User: The target is a GOLD domain-containing protein from Cytophagales: MTQAFNVSTEGVLVLCTQAGLKGYYQDKTFDYDYPEGILPLINQGIALAITTESGDVVCLKVTFDTPSDVSSFQDLGTYQIQVQAENTLLFLDHATFTQICDWHKGDISKYEFDETYNPKVTLEDVPAGWYQVTVYGQTLDEFEEKECYIEMILIFTPINHQTNLKIKDIAAI
The starting binder is a nanobody: QVQLQESGGGLVQAGGSLRLSCAASGSTLSGKRITWYRQAPGKQREWVATMYRRGGLSYASSVEGRFTLSRDNAKNTVYLQMNSLKPEDTAVYYCNLYENPKFYWGQGTQVTVSS

The two are predicted to dock like this:
Amino acid sequence: MTQAFNVSTEGVLVLCTQAGLKGYYQDKTFDYDYPEGILPLINQGIALAITTESGDVVCLKVTFDTPSDVSSFQDLGTYQIQVQAENTLLFLDHATFTQICDWHKGDISKYEFDETYNPKVTLEDVPAGWYQVTVYGQTLDEFEEKECYIEMILIFTPINHQTNLKIKDIAAI
Amino acid sequence: QVQLQESGGGLVQAGGSLRLSCAASGSTLSGKRITWYRQAPGKQREWVATMYRRGGLSYASSVEGRFTLSRDNAKNTVYLQMNSLKPEDTAVYYCNLYENPKFYWGQGTQVTVSS
């Protein structure tokens, strides 16, 4: 299964789970410090994030298969995500992520997306369970046929349970 | 130090118009994500409209067709033109600047729409 997206990041690409985000912010306030504020979510399998210093538009590919060639890509780290039954996974830019967390208590259903300039980007048909997510990225010199400056591949590998991985920093590209 | 100042609020009768301004110092608004929010008494803060970094404009469904964003780069100011105002538009309106990774807020301007 492979899905492809074009996403504007506003400086940070975020992948998060709808149920995890809502559950986390039921009784917590949003911490505006970056990256410190998002690290607890990452380490609980609710989100992952990549800083996009070199460009704002990312061509994303999500796959559950080993890609044929990533030799030109930078390894942007390995994360863990918990997908709950009937859960929605979303790609968000940093500003949208922050607004949902702060003003809607993590409830994505309360945020109004814009079909043209801030569309809702969902990752569909991901079975419930824990996943290791390996992220690769590369910068592109020009907009040739893809109309993006960054290309990313996210590789989901099912795992039986979360390990005691502690992420202390956010990769940048 | 980045500062935002809203102005242009006031009392207006239903069906009337107001133009809100958000002027910035310490940073430029050009090429930045600028968002208007509003908060009525006893309610959560509500998104109103966004000007994206690439110049796109989006509006909450409750205000689309009535509210219009614009920008004057020479004055470093963003405007929210509010037409056909309704009593439910009564709120304090805040402008917000996102400058990765931080948000900056103005102090807000009161809009009151009487029936």
């Amino acid at each position: 299964m492979t899905q492809a997206f074009n996403v504007s990041t506003e400086g940070v690409l975020v992948l998060c789970t709808q149920a995890g985000l809502k559950g986390y912010y039921q009784d917590k306030t949003f911490d505006y410090d970056y990256p410190e504020g998002i690290l607890p979510l990452i380490n609980q399998g609710i989100a992952l994030a990549i800083t996009t210093e070199s460009g704002d538009v990312v061509c994303l590919k999500v796959t559950f298969d080993t890609p044929s060639d990533v030799s030109s890509f930078q390894d942007l780290g390995t994360y863990q995500i918990q997908v709950q039954a009937e859960n929605t996974l979303l790609f968000l830019d940093h500003a949208t992520f922050t607004q949902i967390c702060d003003w809607h208590k993590g409830d994505i259903s309360k945020y109004e997306f814009d079909e043209t300039y801030n569309p809702k980007v969902t990752l569909e048909d991901v079975p419930a369970g824990w996943y290791q997510v390996t992220v690769y990225g590369q910068t592109l010199d020009e907009f040739e046929e893809k109309e993006c400056y960054i290309e990313m591949i996210l590789i989901f590998t099912p795992i039986n349970h979360q390990t005691n991985l502690k992420i202390k920093d956010i990769a940048a590209i | 130090q980045v500062q935002l100042q809203e102005s242009g609020g006031g009392l207006v009768q239903a069906g009337g118009s107001l133009r809100l301004s958000c002027a910035a110092s310490g940073s430029t608004l050009s090429g930045k994500r600028i968002t208007w929010y509003r908060q009525a008494p006893g309610k959560q803060r509500e998104w109103v409209a966004t000007m994206y970094r690439r110049g796109g404009l989006s509006y909450a469904s409750s205000v689309e067709g009535r509210f219009t964003l614009s920008r004057d780069n020479a004055k470093n100011t963003v405007y929210l033109q509010m037409n056909s105002l309704k009593p439910e538009d009564t709120a304090v309106y805040y402008c917000n600047l996102y400058e990765n990774p931080k948000f900056y807020w103005g102090q807000g301007t009161q809009v009151t729409v009487s029936s």
Where do they meet?

Advisor: The site centres on a helical stretch of the target, His94 to Trp103, and nearby loops carrying acidic residues such as Glu10, Glu112 and Asp114. All three of the nanobody's CDR loops take part, while its framework covers target Trp103 and Glu112. Numbering is sequential along each chain, not an antibody scheme. Every structure and outcome here is computed, with a model's assessment of the interface standing in for an experiment.

User: What does Arg33→His/Tyr98→Glu do to the binder?

Advisor: The predicted effect is negative. In CDR1, Arg33 forms salt bridges with target Glu10 and Asp93, while Tyr98 in CDR3 packs against target His94 and hydrogen-bonds to it. The mutant cannot be placed reliably. Losing a positive charge and adding a negative one probably suits this acidic patch poorly.

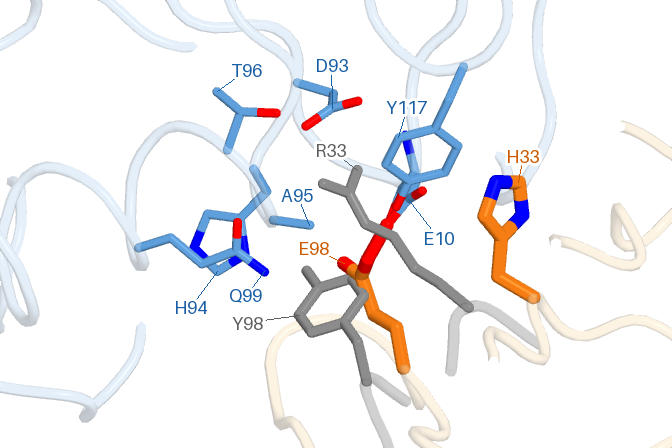
Arg33→His/Tyr98→Glu, with old side chains gray, new ones orange and target residues, including Glu10, Asp93 and His94, blue. In every panel, a dashed line is a polar contact in that particular model; the text goes by what most predictions agree on, which may be fewer bonds.

User: And Tyr52→Ser?

Advisor: It is predicted to bind more weakly than the parent, meaning the best design so far. Tyr52, in CDR2, rests against target Tyr117 and Asn118. Serine is probably too short to do so, and the model finds no dependable pose.

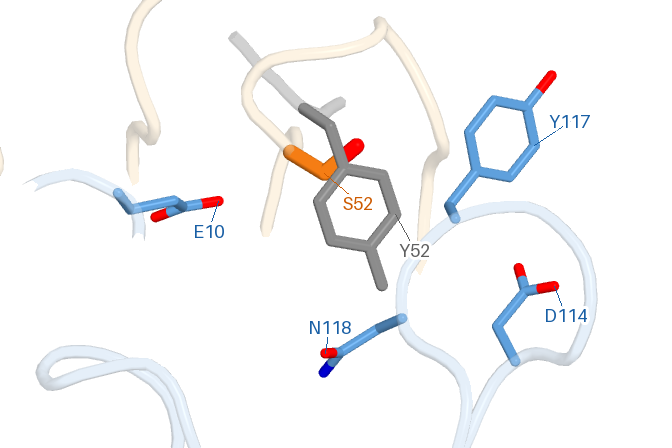
Tyr52→Ser beside target Tyr117 and Asn118.

User: What about Tyr52→His?

Advisor: Binding is less likely, by the model. Tyrosine's packing gives way to an uncertain placement, which suggests that a smaller, more polar ring cannot replace it.

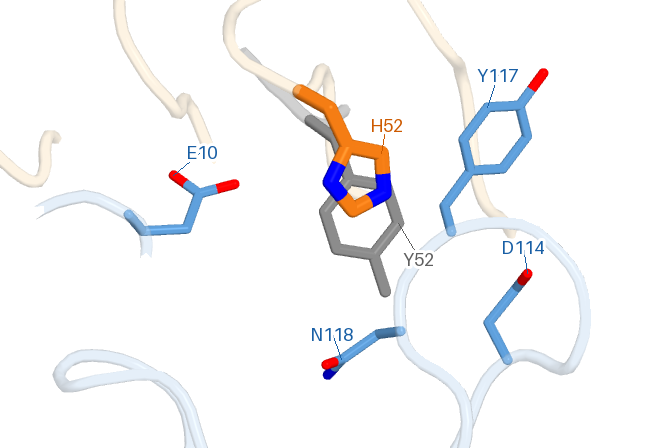
Tyr52→His near target Tyr117 and Asn118.

User: How does Arg53→Ala/Pro101→Trp fare?

Advisor: This mutant is predicted to bind more tightly and becomes the parent. In CDR3, Pro101 touches only target Tyr34. Tryptophan keeps that contact, spreads over target Gly11, Val12 and Thr51, and hydrogen-bonds to the Gly11 backbone. In CDR2, Ala53 gives up a salt bridge to target Asp56, but neighbouring Arg54 gains contacts with target Gly55 and Val57. The broad ring plausibly drives the gain, though neither edit is tested alone.

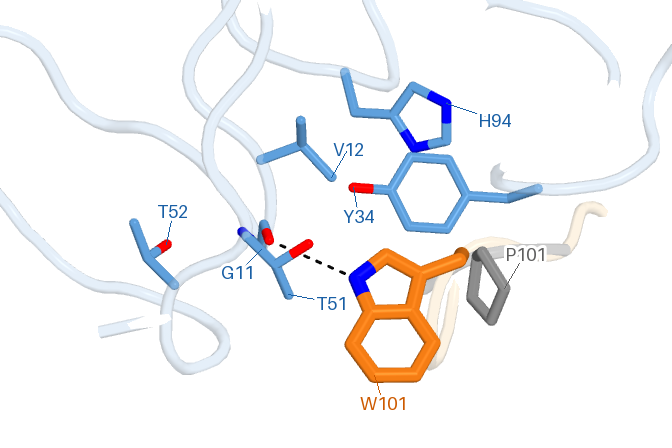
Pro101→Trp among target Gly11, Val12, Tyr34 and Thr51.

User: What happens with Tyr52→Val/Gly56→Leu?

Advisor: The predicted effect is strongly negative, and no trustworthy complex emerges. Valine removes the ring lying against target Tyr117, while leucine adds bulk where CDR2's Gly56 only grazes that residue. Either could disturb the loop's fit.

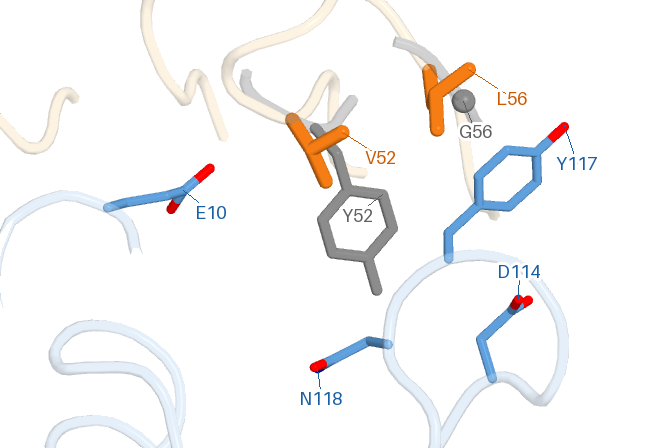
Tyr52→Val/Gly56→Leu with target Asp114, Tyr117 and Asn118.

User: And Arg33→Tyr/Gly55→Leu?

Advisor: By the model, this mutant is far less likely to bind, and its position is unresolved. Tyrosine cannot reproduce arginine's salt bridges to target Glu10 and Asp93, which is a likely cost. Replacing the binder's flexible Gly55, which just brushes target Tyr117, may contribute.

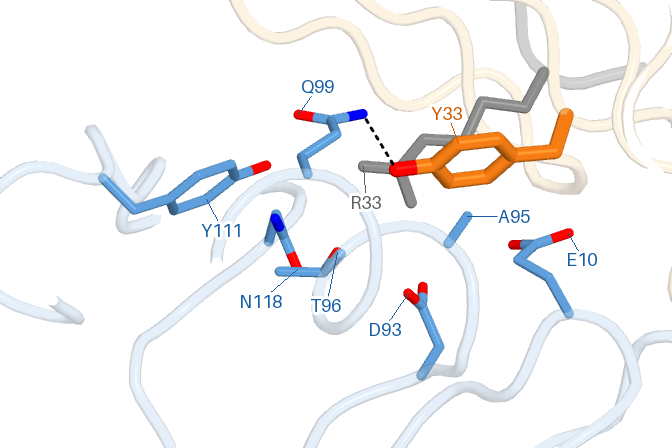
Arg33→Tyr near target Glu10, Asp93 and Thr96.

User: What does Tyr52→Phe do?

Advisor: It is predicted to bind more weakly. Phenylalanine packs against target Tyr117 and Asn118 just as tyrosine does, so the contacts do not explain the loss. The missing hydroxyl appears to matter in some way they do not capture.

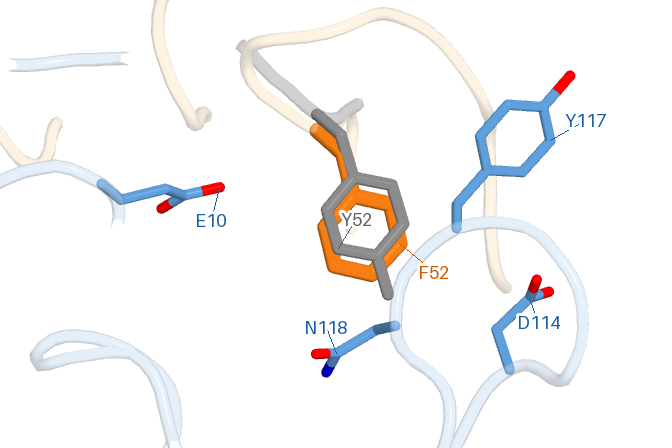
Tyr52→Phe beside target Tyr117 and Asn118.

User: How about Arg54→Ser/Phe103→Ser?

Advisor: The predicted effect is about neutral, so the parent stays. Ser54 loses arginine's contacts with target Gly55 and Val57. In CDR3, Phe103 lies against target Tyr32, Ala95 and Thr98, whereas serine keeps the Tyr32 contact and hydrogen-bonds to Thr98. That bond may offset some of the lost packing.

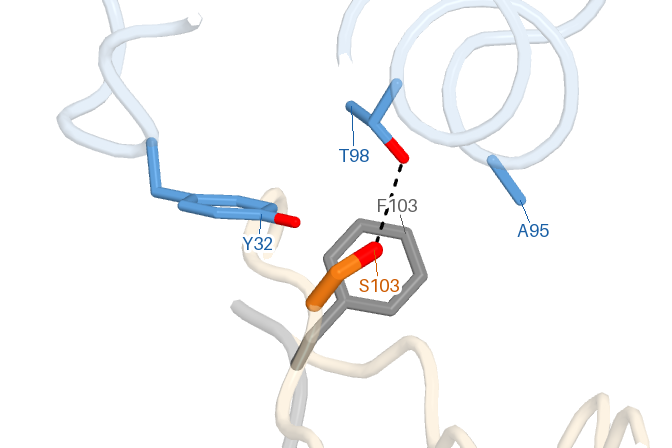
Phe103→Ser with target Tyr32, Ala95 and Thr98.

User: What comes of Gly55→Met/Leu57→Ile?

Advisor: Predicted binding weakens. Both CDR2 positions sit at the fringe of the interface: Met55 makes no lasting contact, and Ile57 still skims target Tyr117 but no longer Asp114. In the framework, Tyr37 gains a hydrogen bond to target Gln99, while Arg45 loses a salt bridge to target Asp102. The cost may therefore come from a small shift in how the nanobody sits.

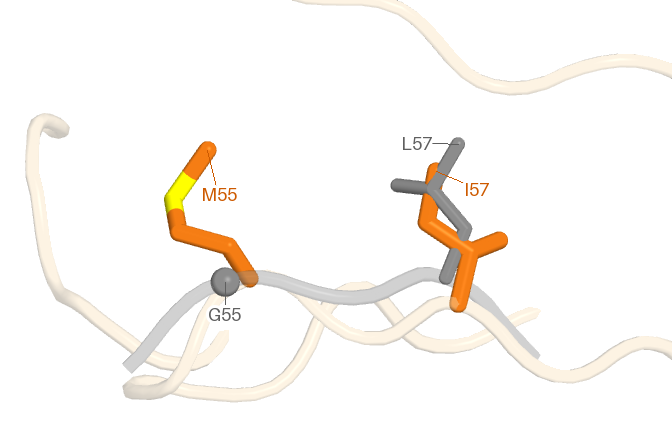
Gly55→Met/Leu57→Ile, with no target residue close enough to be drawn.

User: And Arg33→Lys/Tyr52→Arg?

Advisor: This pair is predicted to bind much more weakly, with no convincing pose. Lysine keeps the charge but lacks arginine's branched tip, so it may struggle to engage target Glu10, Asp93 and Thr96 together. Tyr52's ring is also gone, however, so lysine's own effect is unknown.

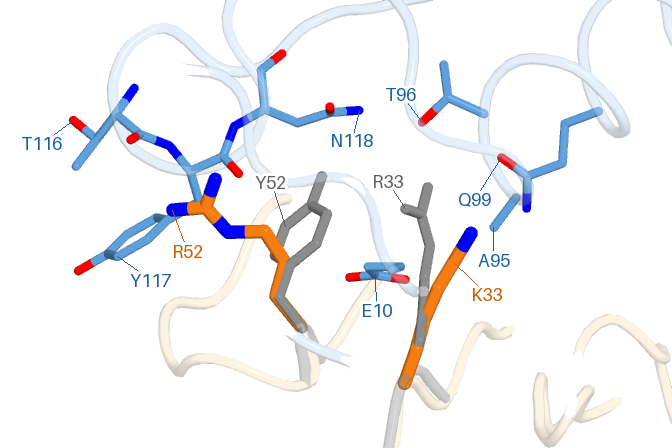
Arg33→Lys/Tyr52→Arg laid onto the parent's pose, near target Glu10, Thr96 and Tyr117.

User: What about Ser58→Lys/Tyr98→Asn?

Advisor: The model gives a large negative effect and cannot settle on a placement. In the parent, CDR2's Ser58 sits against target Asp114, and Tyr98 covers target Glu10, His94 and Ala95, hydrogen-bonding to His94 and the Glu10 backbone. Asparagine probably cannot span that surface, and lysine may be too long for its spot despite the complementary charge.

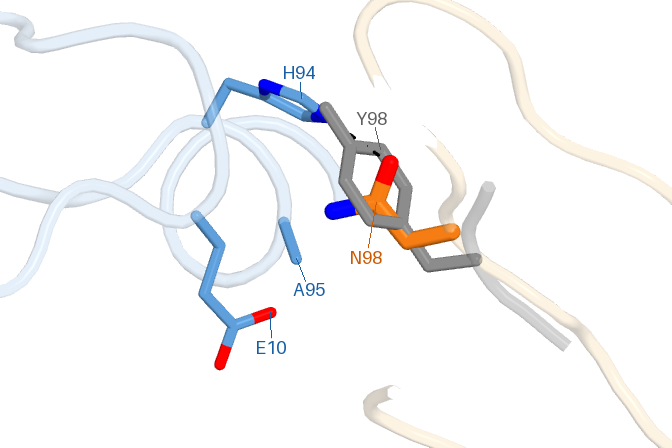
Tyr98→Asn beside target Glu10, His94 and Ala95.

User: How does Gly55→Pro/Tyr59→Met fare?

Advisor: The predicted effect is strongly positive, and both edits enter the parent. Pro55 only brushes target Tyr117, as glycine does, and Met59 grazes target Glu112 where tyrosine has no stable contact. The larger changes lie elsewhere in CDR2. Binder Arg54 leaves target Gly55 and Val57 to pack against Ser8 and form a salt bridge with Glu10. The backbone of binder Ala53 also hydrogen-bonds to that glutamate, while binder Tyr98 loses its bond to the glutamate's backbone. Proline restricts backbone motion and may favor this arrangement, but its share cannot be separated from methionine's.

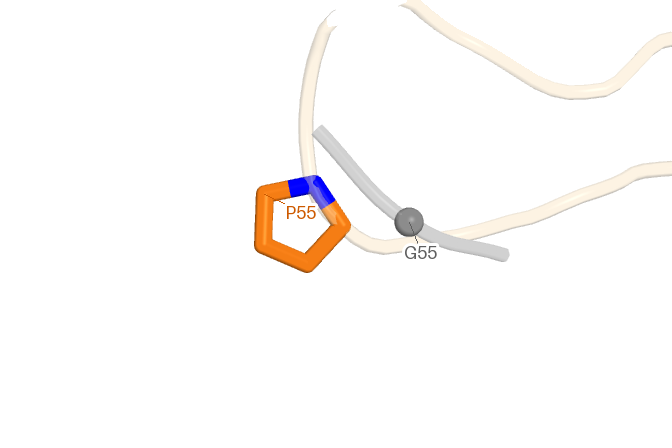
Gly55→Pro, with no target residue near enough to be shown.

User: What happens with Tyr52→Glu/Phe103→Tyr?

Advisor: Binding becomes far less likely, by the model, and the new contacts cannot be read with confidence. Glutamate replaces the ring against target Tyr117 and Asn118 with a negative charge near an acidic surface. That seems the likelier problem, though the added hydroxyl at binder position 103 could also fit poorly near target Ala95 and Thr98.

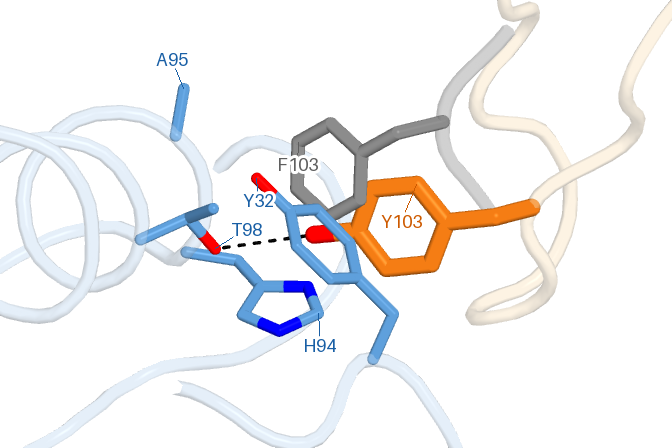
Phe103→Tyr among target Tyr32, His94, Ala95 and Thr98.

User: And Asn96→Trp?

Advisor: This mutant is predicted to bind more tightly and takes over as the parent. Asn96, at the base of CDR3, has no consistent contact with the target. Tryptophan reaches Thr98, Gln99 and Trp103 on the target helix, and binder Phe103 gains packing against target His94. The gain belongs to this single edit, probably because the large ring fills space that asparagine leaves empty.

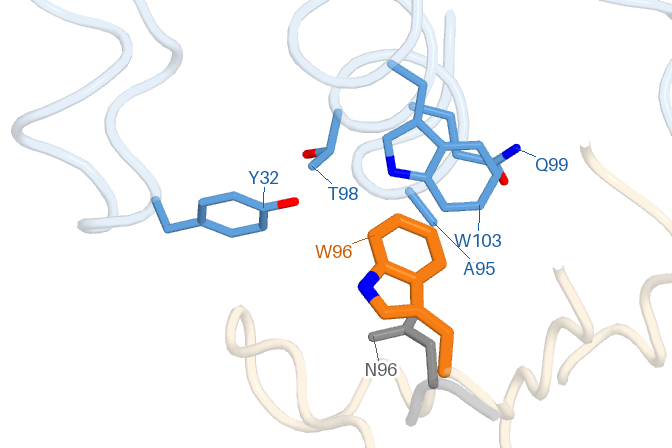
Asn96→Trp beside target Thr98, Gln99 and Trp103.

User: What does Tyr52→Asn/Gly56→Ser do?

Advisor: Much weaker binding is predicted, without a reliable pose. Asparagine cannot supply aromatic packing against target Tyr117 and Asn118, and serine may crowd or reshape the loop where Gly56 passes close to target Tyr117.

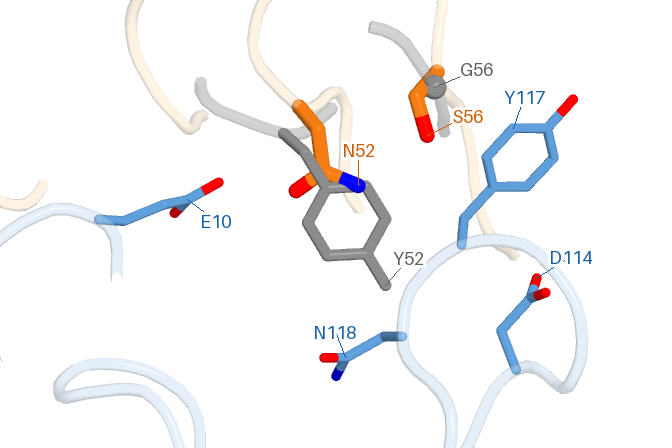
Tyr52→Asn/Gly56→Ser laid onto the parent's pose, near target Asp114, Tyr117 and Asn118.

User: Which design comes out best?

Advisor: The one carrying Arg53→Ala/Gly55→Pro/Tyr59→Met/Asn96→Trp/Pro101→Trp. It is predicted to bind far more tightly than the starting nanobody, and its interface is modelled with confidence.
Its sequence is: QVQLQESGGGLVQAGGSLRLSCAASGSTLSGKRITWYRQAPGKQREWVATMYARPGLSMASSVEGRFTLSRDNAKNTVYLQMNSLKPEDTAVYYCWLYENWKFYWGQGTQVTVSS

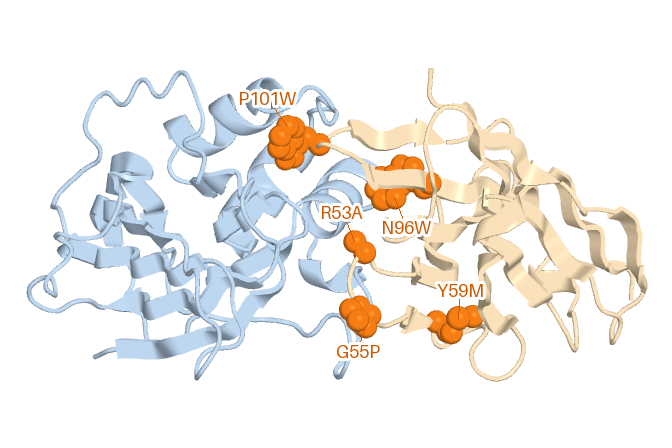
The whole final complex, with the target pale blue, the binder pale orange and side chains that differ from the start as orange spheres.

User: What does this target want from a binder?

Advisor: The predictions favor positive charge facing target Glu10 and Asp93, supplied in the best design by Arg33 and Arg54. They also favor tyrosine at binder position 52, against target Tyr117 and Asn118, where even phenylalanine falls short.

In CDR3 they favor broad aromatic side chains: Trp96 and Tyr98 against the target helix, and Trp101 beside target Gly11, Tyr34 and Thr51. Binder Phe103 adds packing but seems less essential, since serine is tolerated there in one paired edit. The framework completes the interface, with Tyr37 and Arg45 on target Trp103, and Trp47 and Ser61 on target Glu112, though no edit tests these positions. Fringe residues count too: the binder's Pro55 and Met59 are favored as a pair, apparently by helping CDR2 engage target Glu10.

The predictions argue against replacing binder Tyr52, and against mutants that remove Arg33, Tyr98 or Gly56. Those three are changed only alongside other edits, so their individual importance is less certain.